Minibinder variants against ribosomal protein uL5

The target is large ribosomal subunit protein uL5 from the Parcubacteria group.

Target sequence: MQRNRLEKIVVSVGVGKMRQNQQFEEKILPVIIEELALITGQKAAPRGAKKSIAGFKSREGDIIGLTTTLRGKRMEDFLKRLVNISLPRVRDFRGIDLKHFDDRGNLTIGFREHTVFPEINAETSKANFGLQVTLVSDAKTKEEGVAFFRDLGLPIKSK

Starting binder sequence: DKNKKRFLEIEFINKEDGNSYIFIMQVKPDMSVEDAKKYLKEIYDLYIPGKDVTMRLAKERYVKQ

In silico complex, binder last:
Amino acid sequence: MQRNRLEKIVVSVGVGKMRQNQQFEEKILPVIIEELALITGQKAAPRGAKKSIAGFKSREGDIIGLTTTLRGKRMEDFLKRLVNISLPRVRDFRGIDLKHFDDRGNLTIGFREHTVFPEINAETSKANFGLQVTLVSDAKTKEEGVAFFRDLGLPIKSK
Amino acid sequence: DKNKKRFLEIEFINKEDGNSYIFIMQVKPDMSVEDAKKYLKEIYDLYIPGKDVTMRLAKERYVKQ
């Protein structure tokens, strides 16, 4: 009998209210990129190396979202921090509701504040944004995925 | 149709470890994908130092306004 495996982790930044800021691409997007890279364990450019994004803004379109996909070792390290550090930091967390699993057993967890991640210093962070974390396994059904993620240590409600 | 919003999702895949970033961009109907890639590559290189990347159009959507 084959065991299920984690295939990838997808981390998406919620940009709703921030997108209405007229300086989003100039001031907010660079912070999101840098801090998302920190959260996922990827190197980011030093702050002093940044150039003004205003000089690169295209008249043809606007950036409205950013997602990163983690695989391999980086994925495994992120999962450990998510389960052992970030989830315990969520206020009033009462477990993962089964409704957050899709029909294939993939799980999405929303975080209102990216500061639940240990790489972010809440006192010095220059932006406040939410994240969605989607855990993608090779499960074929919801029940299969729920069982798999429970075995990984995720605190999933029984109903 | 000019009453539809067009979205491009451009993925930058790190050739060394397979990790990626996807930039979601709302664009005018006639913007070329290659121009979008060029624009996003300049942003990517400023902030995410890494090895060579593969760029691809991961998704293109049209959404009614």

All structures and binding effects here are computational predictions, with no experimental measurements behind them.

What happens when the starting binder takes Ser20 to Leu in its second strand and Lys28 to Arg in a loop?

Prediction: The modelled interaction gets much weaker. Ser20 originally makes backbone hydrogen bonds with target Thr68 and Thr69, and Lys28 does so with target Glu60. The mutant cannot be placed reliably on the target, and neither substitution can be blamed alone.

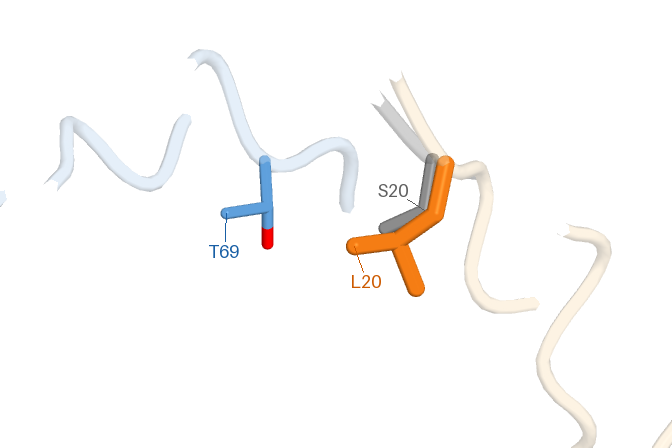
Binder Ser20 to Leu beside target Thr69, with the old side chain gray, the new one orange and the target blue. Dashes in these pictures mark polar contacts in a single prediction; some don't hold up in repeat predictions, and the text doesn't count them.

How does Tyr21 to Leu, in the second strand, affect the starting binder?

Prediction: Modelled binding is about the same. Leucine keeps the tyrosine's contact with target Thr68 but loses target Gln42, while binder Ile22 settles against target Thr67, perhaps compensating. The starting design remains the current lead.

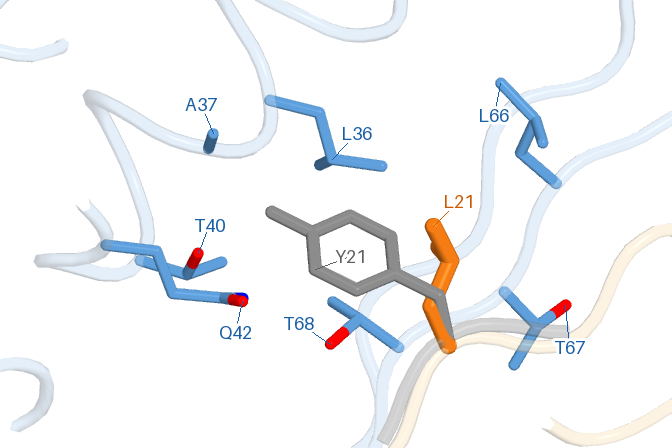
Binder Tyr21 to Leu near target Gln42, Thr67 and Thr68.

Further along that strand, what does binder Gln26 to Ala do?

Prediction: The mutant comes out level in the prediction and is not kept. Both residues form a backbone hydrogen bond with target Asp62, which suggests that the glutamine side chain adds little.

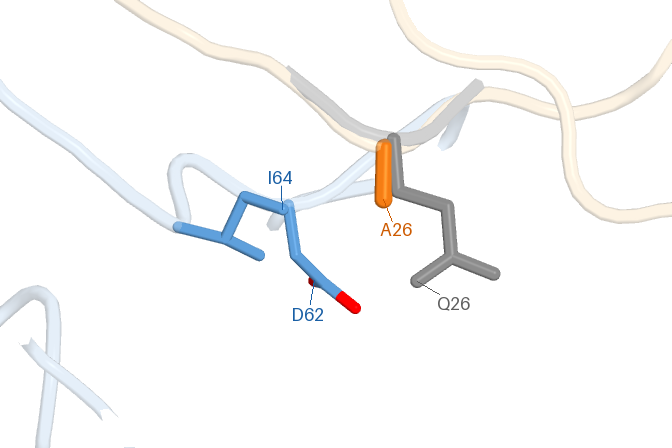
Binder Gln26 to Ala with target Asp62 and Ile64.

What follows from pairing Ile22 to Phe in the binder's second strand with Leu40 to Glu in its helix?

Prediction: This is a far poorer predicted binder. In the current lead, Ile22 pairs with the backbone of target Thr67 and Leu40 rests against target Ile63; the mutant has no dependable placement. A charge beside hydrophobic target Ile63 could be costly, but so could the bulkier ring.

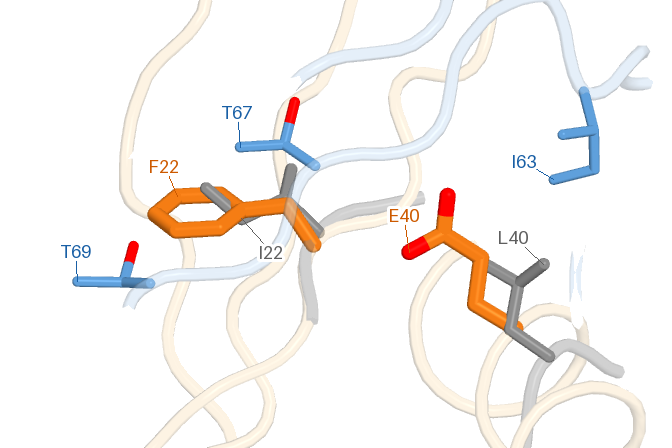
Binder Ile22 to Phe and Leu40 to Glu with target Ile63, Thr67 and Thr69.

How does the binder fare with Val27 to Pro at the end of the second strand and Lys51 to Gln in a loop?

Prediction: The modelled interaction gets stronger, and this mutant becomes the current lead. Proline, like valine, only grazes target Glu60 and Gly61. Gln51 brushes target Lys43, whereas the lysine had no consistent partner. Binder Met25 and Tyr39 gain contact with target Glu60, and binder Asp30 no longer sits near that like charge. These shifts may explain the gain, though neither substitution is tested alone.

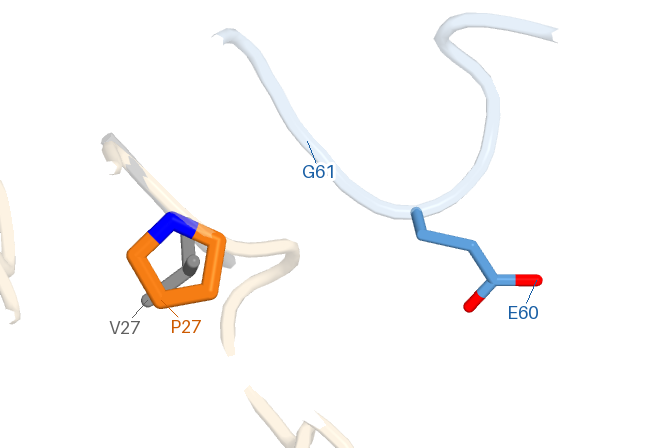
Binder Val27 to Pro beside target Glu60 and Gly61.

With Pro27 and Gln51 in the binder, what does Tyr21 to Leu do?

Prediction: It comes out behind in the prediction. In this lead, Tyr21 hydrogen-bonds to target Gln42 as well as lying against it and target Thr68. Leucine retains only the Thr68 contact, so the tyrosine may have more to lose here than in the starting design.

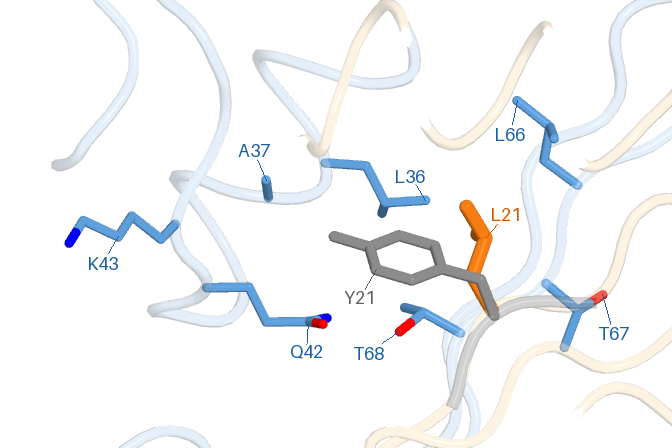
Binder Tyr21 to Leu near target Gln42, Lys43 and Thr68.

What is the effect of Met31 to His in a binder loop?

Prediction: Computed binding is essentially unchanged, and methionine stays. Histidine preserves the contact with target Glu60 and adds a hydrogen bond to it. Such a bond may do little more than replace bonds to water.

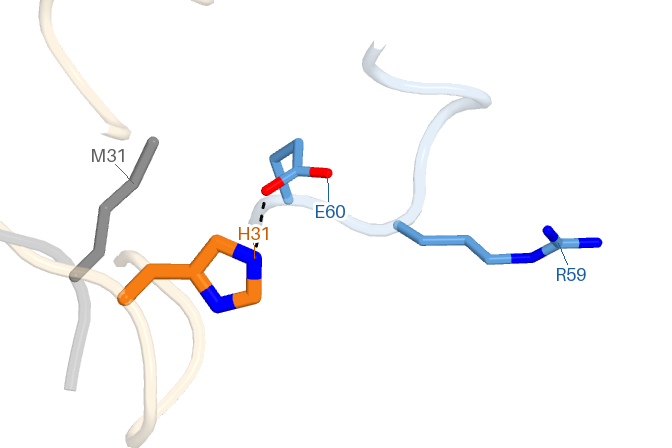
Binder Met31 to His with target Arg59 and Glu60.

In another binder loop, how does Asp17 to Phe turn out?

Prediction: The mutant falls far behind in the prediction. Asp17 forms a salt bridge with target Arg74, while phenylalanine merely leans on the arginine. Losing the charge pair is the likely cost, and binder Tyr21 also loses its hydrogen bond to target Gln42.

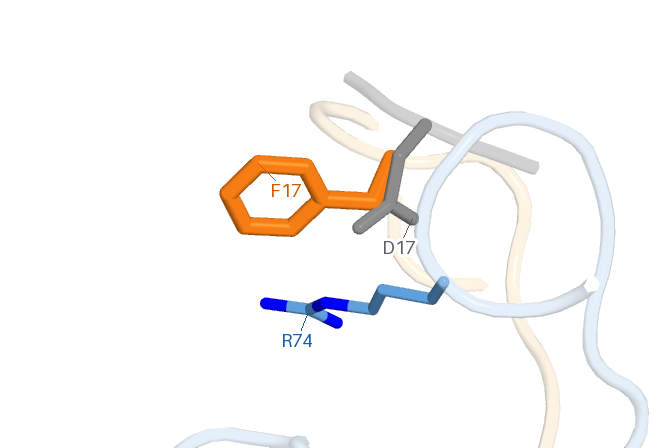
Binder Asp17 to Phe beside target Arg74.

What if the binder substitution is Tyr21 to Arg?

Prediction: The modelled interaction weakens. Arginine hydrogen-bonds to target Gln42 and Thr68 but lacks the ring's packing against them, and binder Ser20 loses its backbone bond to target Thr68. Polar contacts alone seem not to replace the aromatic ring.

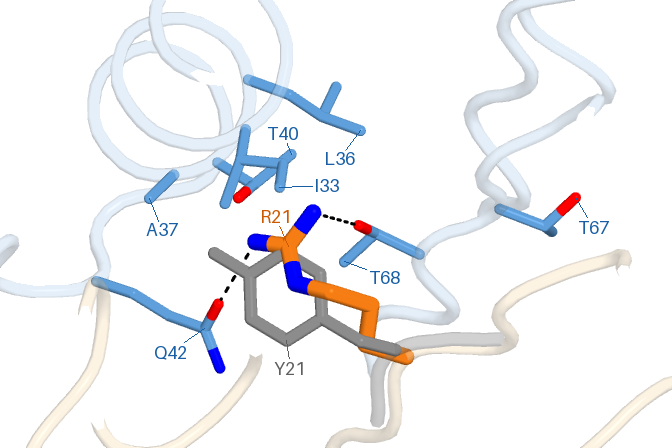
Binder Tyr21 to Arg among target Ile33, Leu36, Gln42 and Thr68.

How does Phe23 to Asn, midway along the binder's second strand, compare with the current lead?

Prediction: It is a much poorer predicted binder. Phe23 sits against target Ile33, Ile63 and Leu66, and with asparagine no trustworthy bound arrangement emerges. A small polar amide is probably a poor match for this hydrophobic patch.

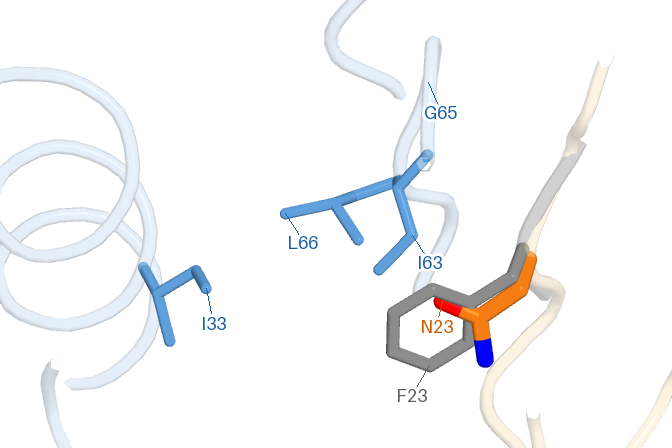
Binder Phe23 to Asn with target Ile33, Ile63 and Leu66.

What does Tyr47 to Val do in the binder's helix?

Prediction: Modelled binding becomes far weaker. Valine keeps the contacts with target Pro30 and Ile33 and the backbone bond to target Ala45, and even reaches target Glu34. Binder Tyr21 shifts its hydrogen bond from target Gln42 to target Ile33. The contacts do not explain so large a drop, though valine's smaller surface may matter.

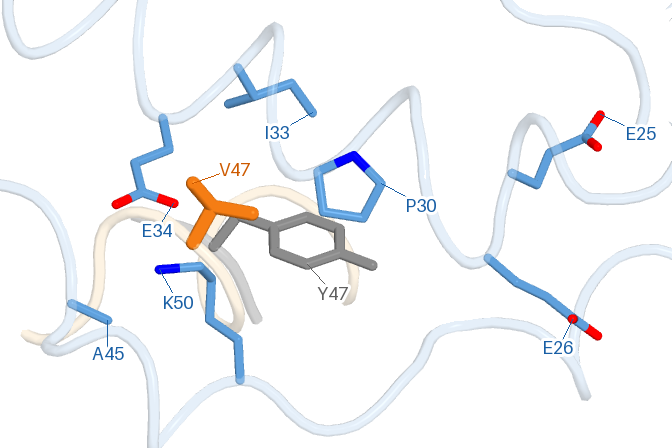
Binder Tyr47 to Val near target Pro30, Ile33, Glu34 and Ala45.

In the same helix, what comes of Leu46 to Phe together with Tyr47 to Arg?

Prediction: The pair comes out far behind in the prediction. Binder position 46 trades target Phe56 for target Pro46, and Arg47 holds none of the tyrosine's contacts with target Pro30, Ile33 and Ala45. Loss of the tyrosine ring would fit the valine result too, but the two substitutions cannot be separated here.

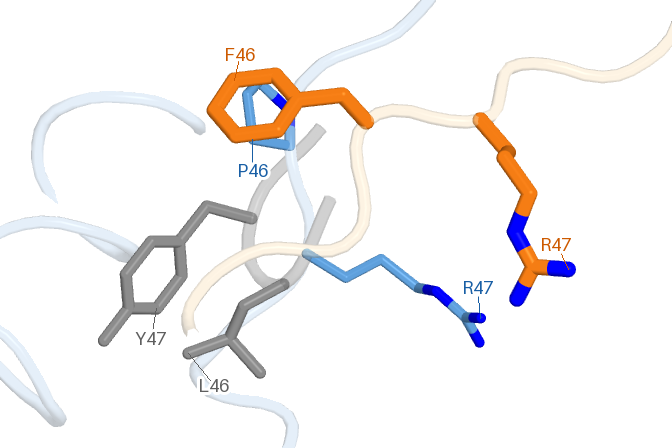
Binder Leu46 to Phe and Tyr47 to Arg near target Pro46 and Arg47, with the old binder laid onto the new pose.

What happens with Asn19 to Glu and Ser20 to Leu, at the start of the binder's second strand?

Prediction: The modelled interaction is much weaker. In the current lead, Asn19 contacts target Leu70 and Arg74 and bonds to the backbone of target Arg71, while Ser20 pairs with target Thr69. The mutant's position on the target is uncertain. Both mutants containing Leu20 behave this way, which casts suspicion on it without isolating it.

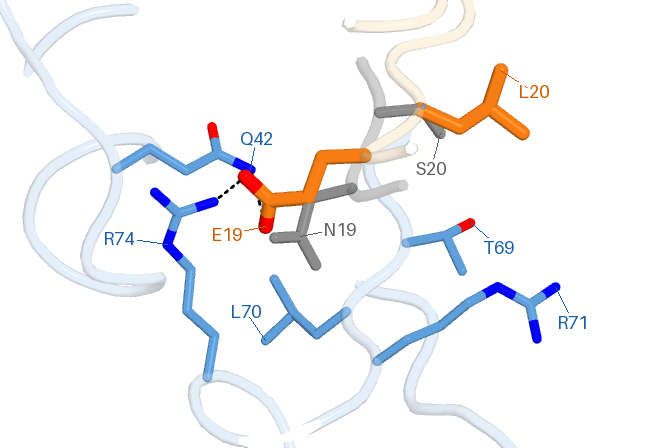
Binder Asn19 to Glu and Ser20 to Leu with target Thr69, Leu70, Arg71 and Arg74.

How does the binder respond to Ile22 to Lys combined with Phe23 to Gly?

Prediction: The result is a poorer predicted binder. Lys22 keeps the backbone bond to target Thr67 and also lies against it, but Gly23 only skims target Gly65 and Leu66, leaving the hydrophobic patch without its ring. The salt bridge to target Arg74 also disappears. These losses plausibly contribute, though the contacts do not show why the drop is milder than with Asn23.

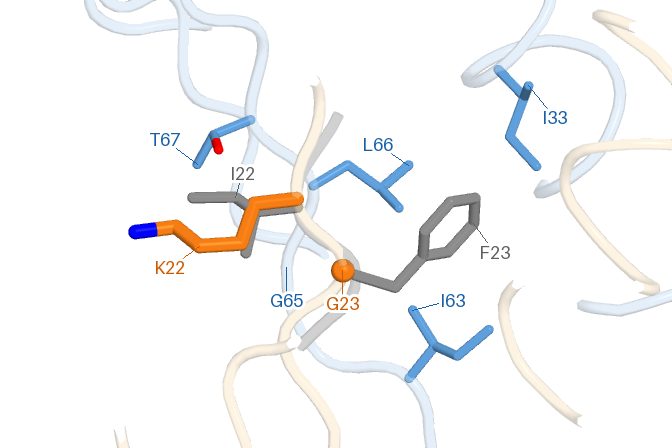
Binder Ile22 to Lys and Phe23 to Gly with target Ile33, Ile63, Leu66 and Thr67.

What does binder Asn19 to Ser do?

Prediction: The mutant comes out ahead in the prediction and becomes the current lead. Serine keeps the bond to the backbone of target Arg71 while giving up contact with target Leu70 and Arg74. Binder Tyr21 moves its hydrogen bond from target Gln42 to the backbone of target Ile33, and nestles against target Ile33 and Leu36. The smaller residue may permit this fit, although a similar tyrosine shift did not rescue the Val47 mutant.

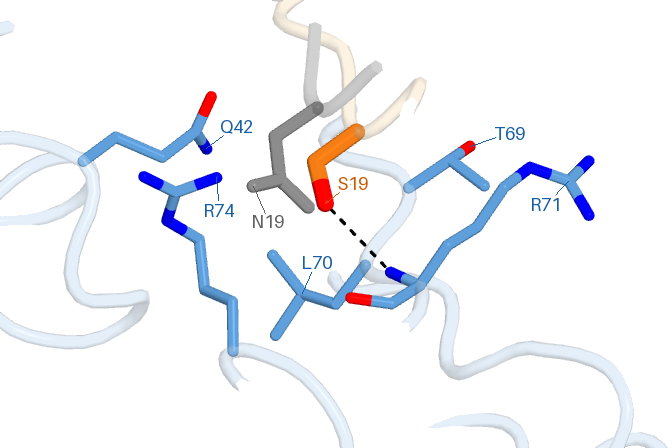
Binder Asn19 to Ser near target Leu70, Arg71 and Arg74.

In the binder's first strand, what is the effect of Phe7 to Ile?

Prediction: This is a better predicted binder, and it takes over as the current lead. Both side chains rest against target Ile64, so the contacts offer no clear explanation. The branched aliphatic chain may simply fit there more comfortably.

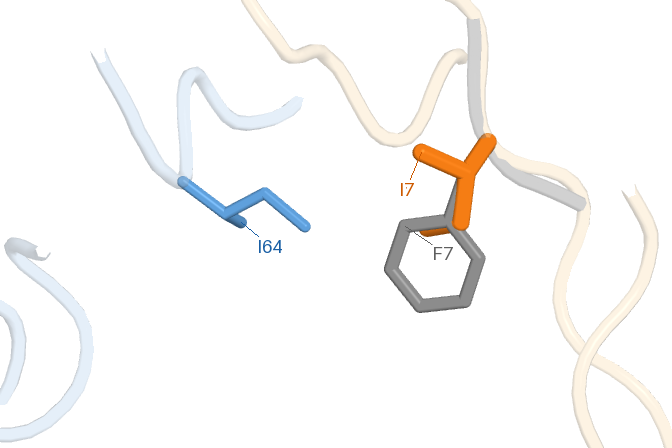
Binder Phe7 to Ile beside target Ile64.

With Ile7 in the binder, how does Ser19 to Asn fare?

Prediction: The modelled interaction gets weaker, so serine stays. Asparagine keeps the bond to target Arg71 and regains target Arg74, but binder Tyr21 leaves target Ile33 and Leu36 and bonds to target Gln42 again. The reversal supports the inference that position 19 influences how the tyrosine sits.

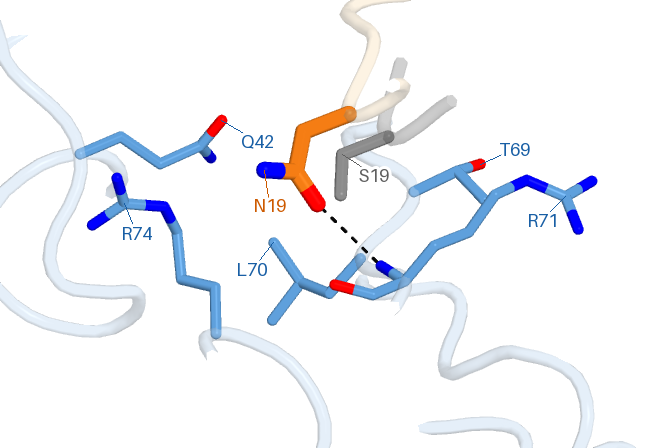
Binder Ser19 to Asn near target Gln42, Arg71 and Arg74.

What comes of Leu40 to Met in the binder's helix?

Prediction: Predicted binding holds about steady, and leucine is retained. Either side chain contacts target Ile63, suggesting that a similar hydrophobic residue serves equally well.

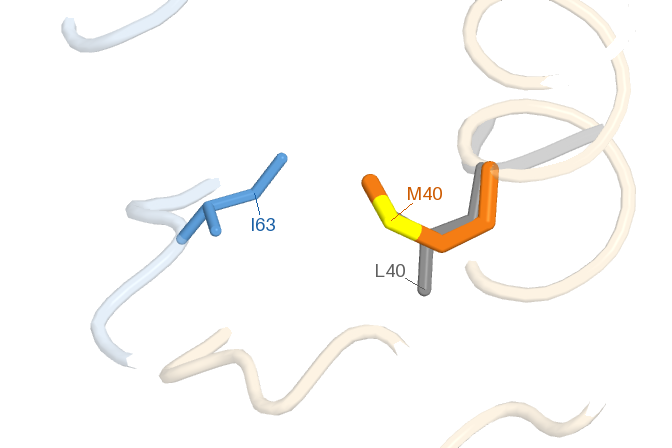
Binder Leu40 to Met beside target Ile63.

The best design overall carries Phe7 to Ile, Asn19 to Ser, Val27 to Pro and Lys51 to Gln. It is a far better predicted binder than the start, and its interface is modelled with confidence.

Final binder sequence: DKNKKRILEIEFINKEDGSSYIFIMQPKPDMSVEDAKKYLKEIYDLYIPGQDVTMRLAKERYVKQ

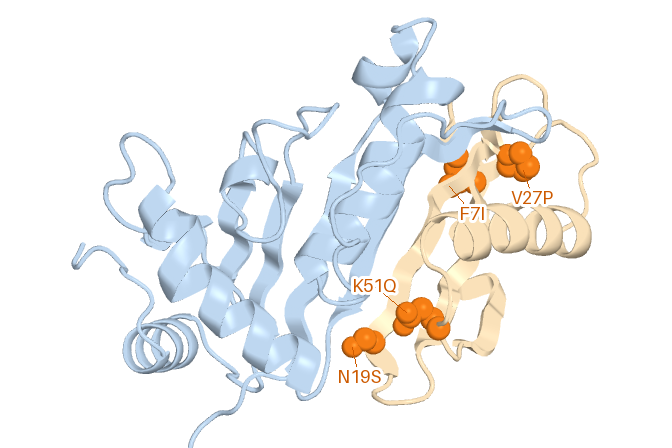
The whole final complex, with the target pale blue, the binder pale orange and the side chains that differ from the start as orange spheres.

The predictions favor a binder strand whose backbone, at positions 20, 22, 24 and 26, pairs with the target strand between Asp62 and Thr69. Around it they favor aromatic binder residues: Phe23 on target Ile33, Ile63 and Leu66, Tyr21 against target Ile33 and Leu36, and Tyr47 on target Pro30, Ile33 and Phe56. They also favor acidic Asp17 opposite target Arg74, small polar Ser19 by the backbone of target Arg71, Ile7 on target Ile64, and leucine or methionine at 40 on target Ile63. Binder Pro27 and Gln51 are supported only as a pair, while alanine at 26 and histidine at 31 are tolerated.

The predictions disfavor replacing those aromatic residues with small or charged ones, or removing the salt bridge. Binder Leu20 and Glu40 also warrant caution, although each appears only alongside another substitution.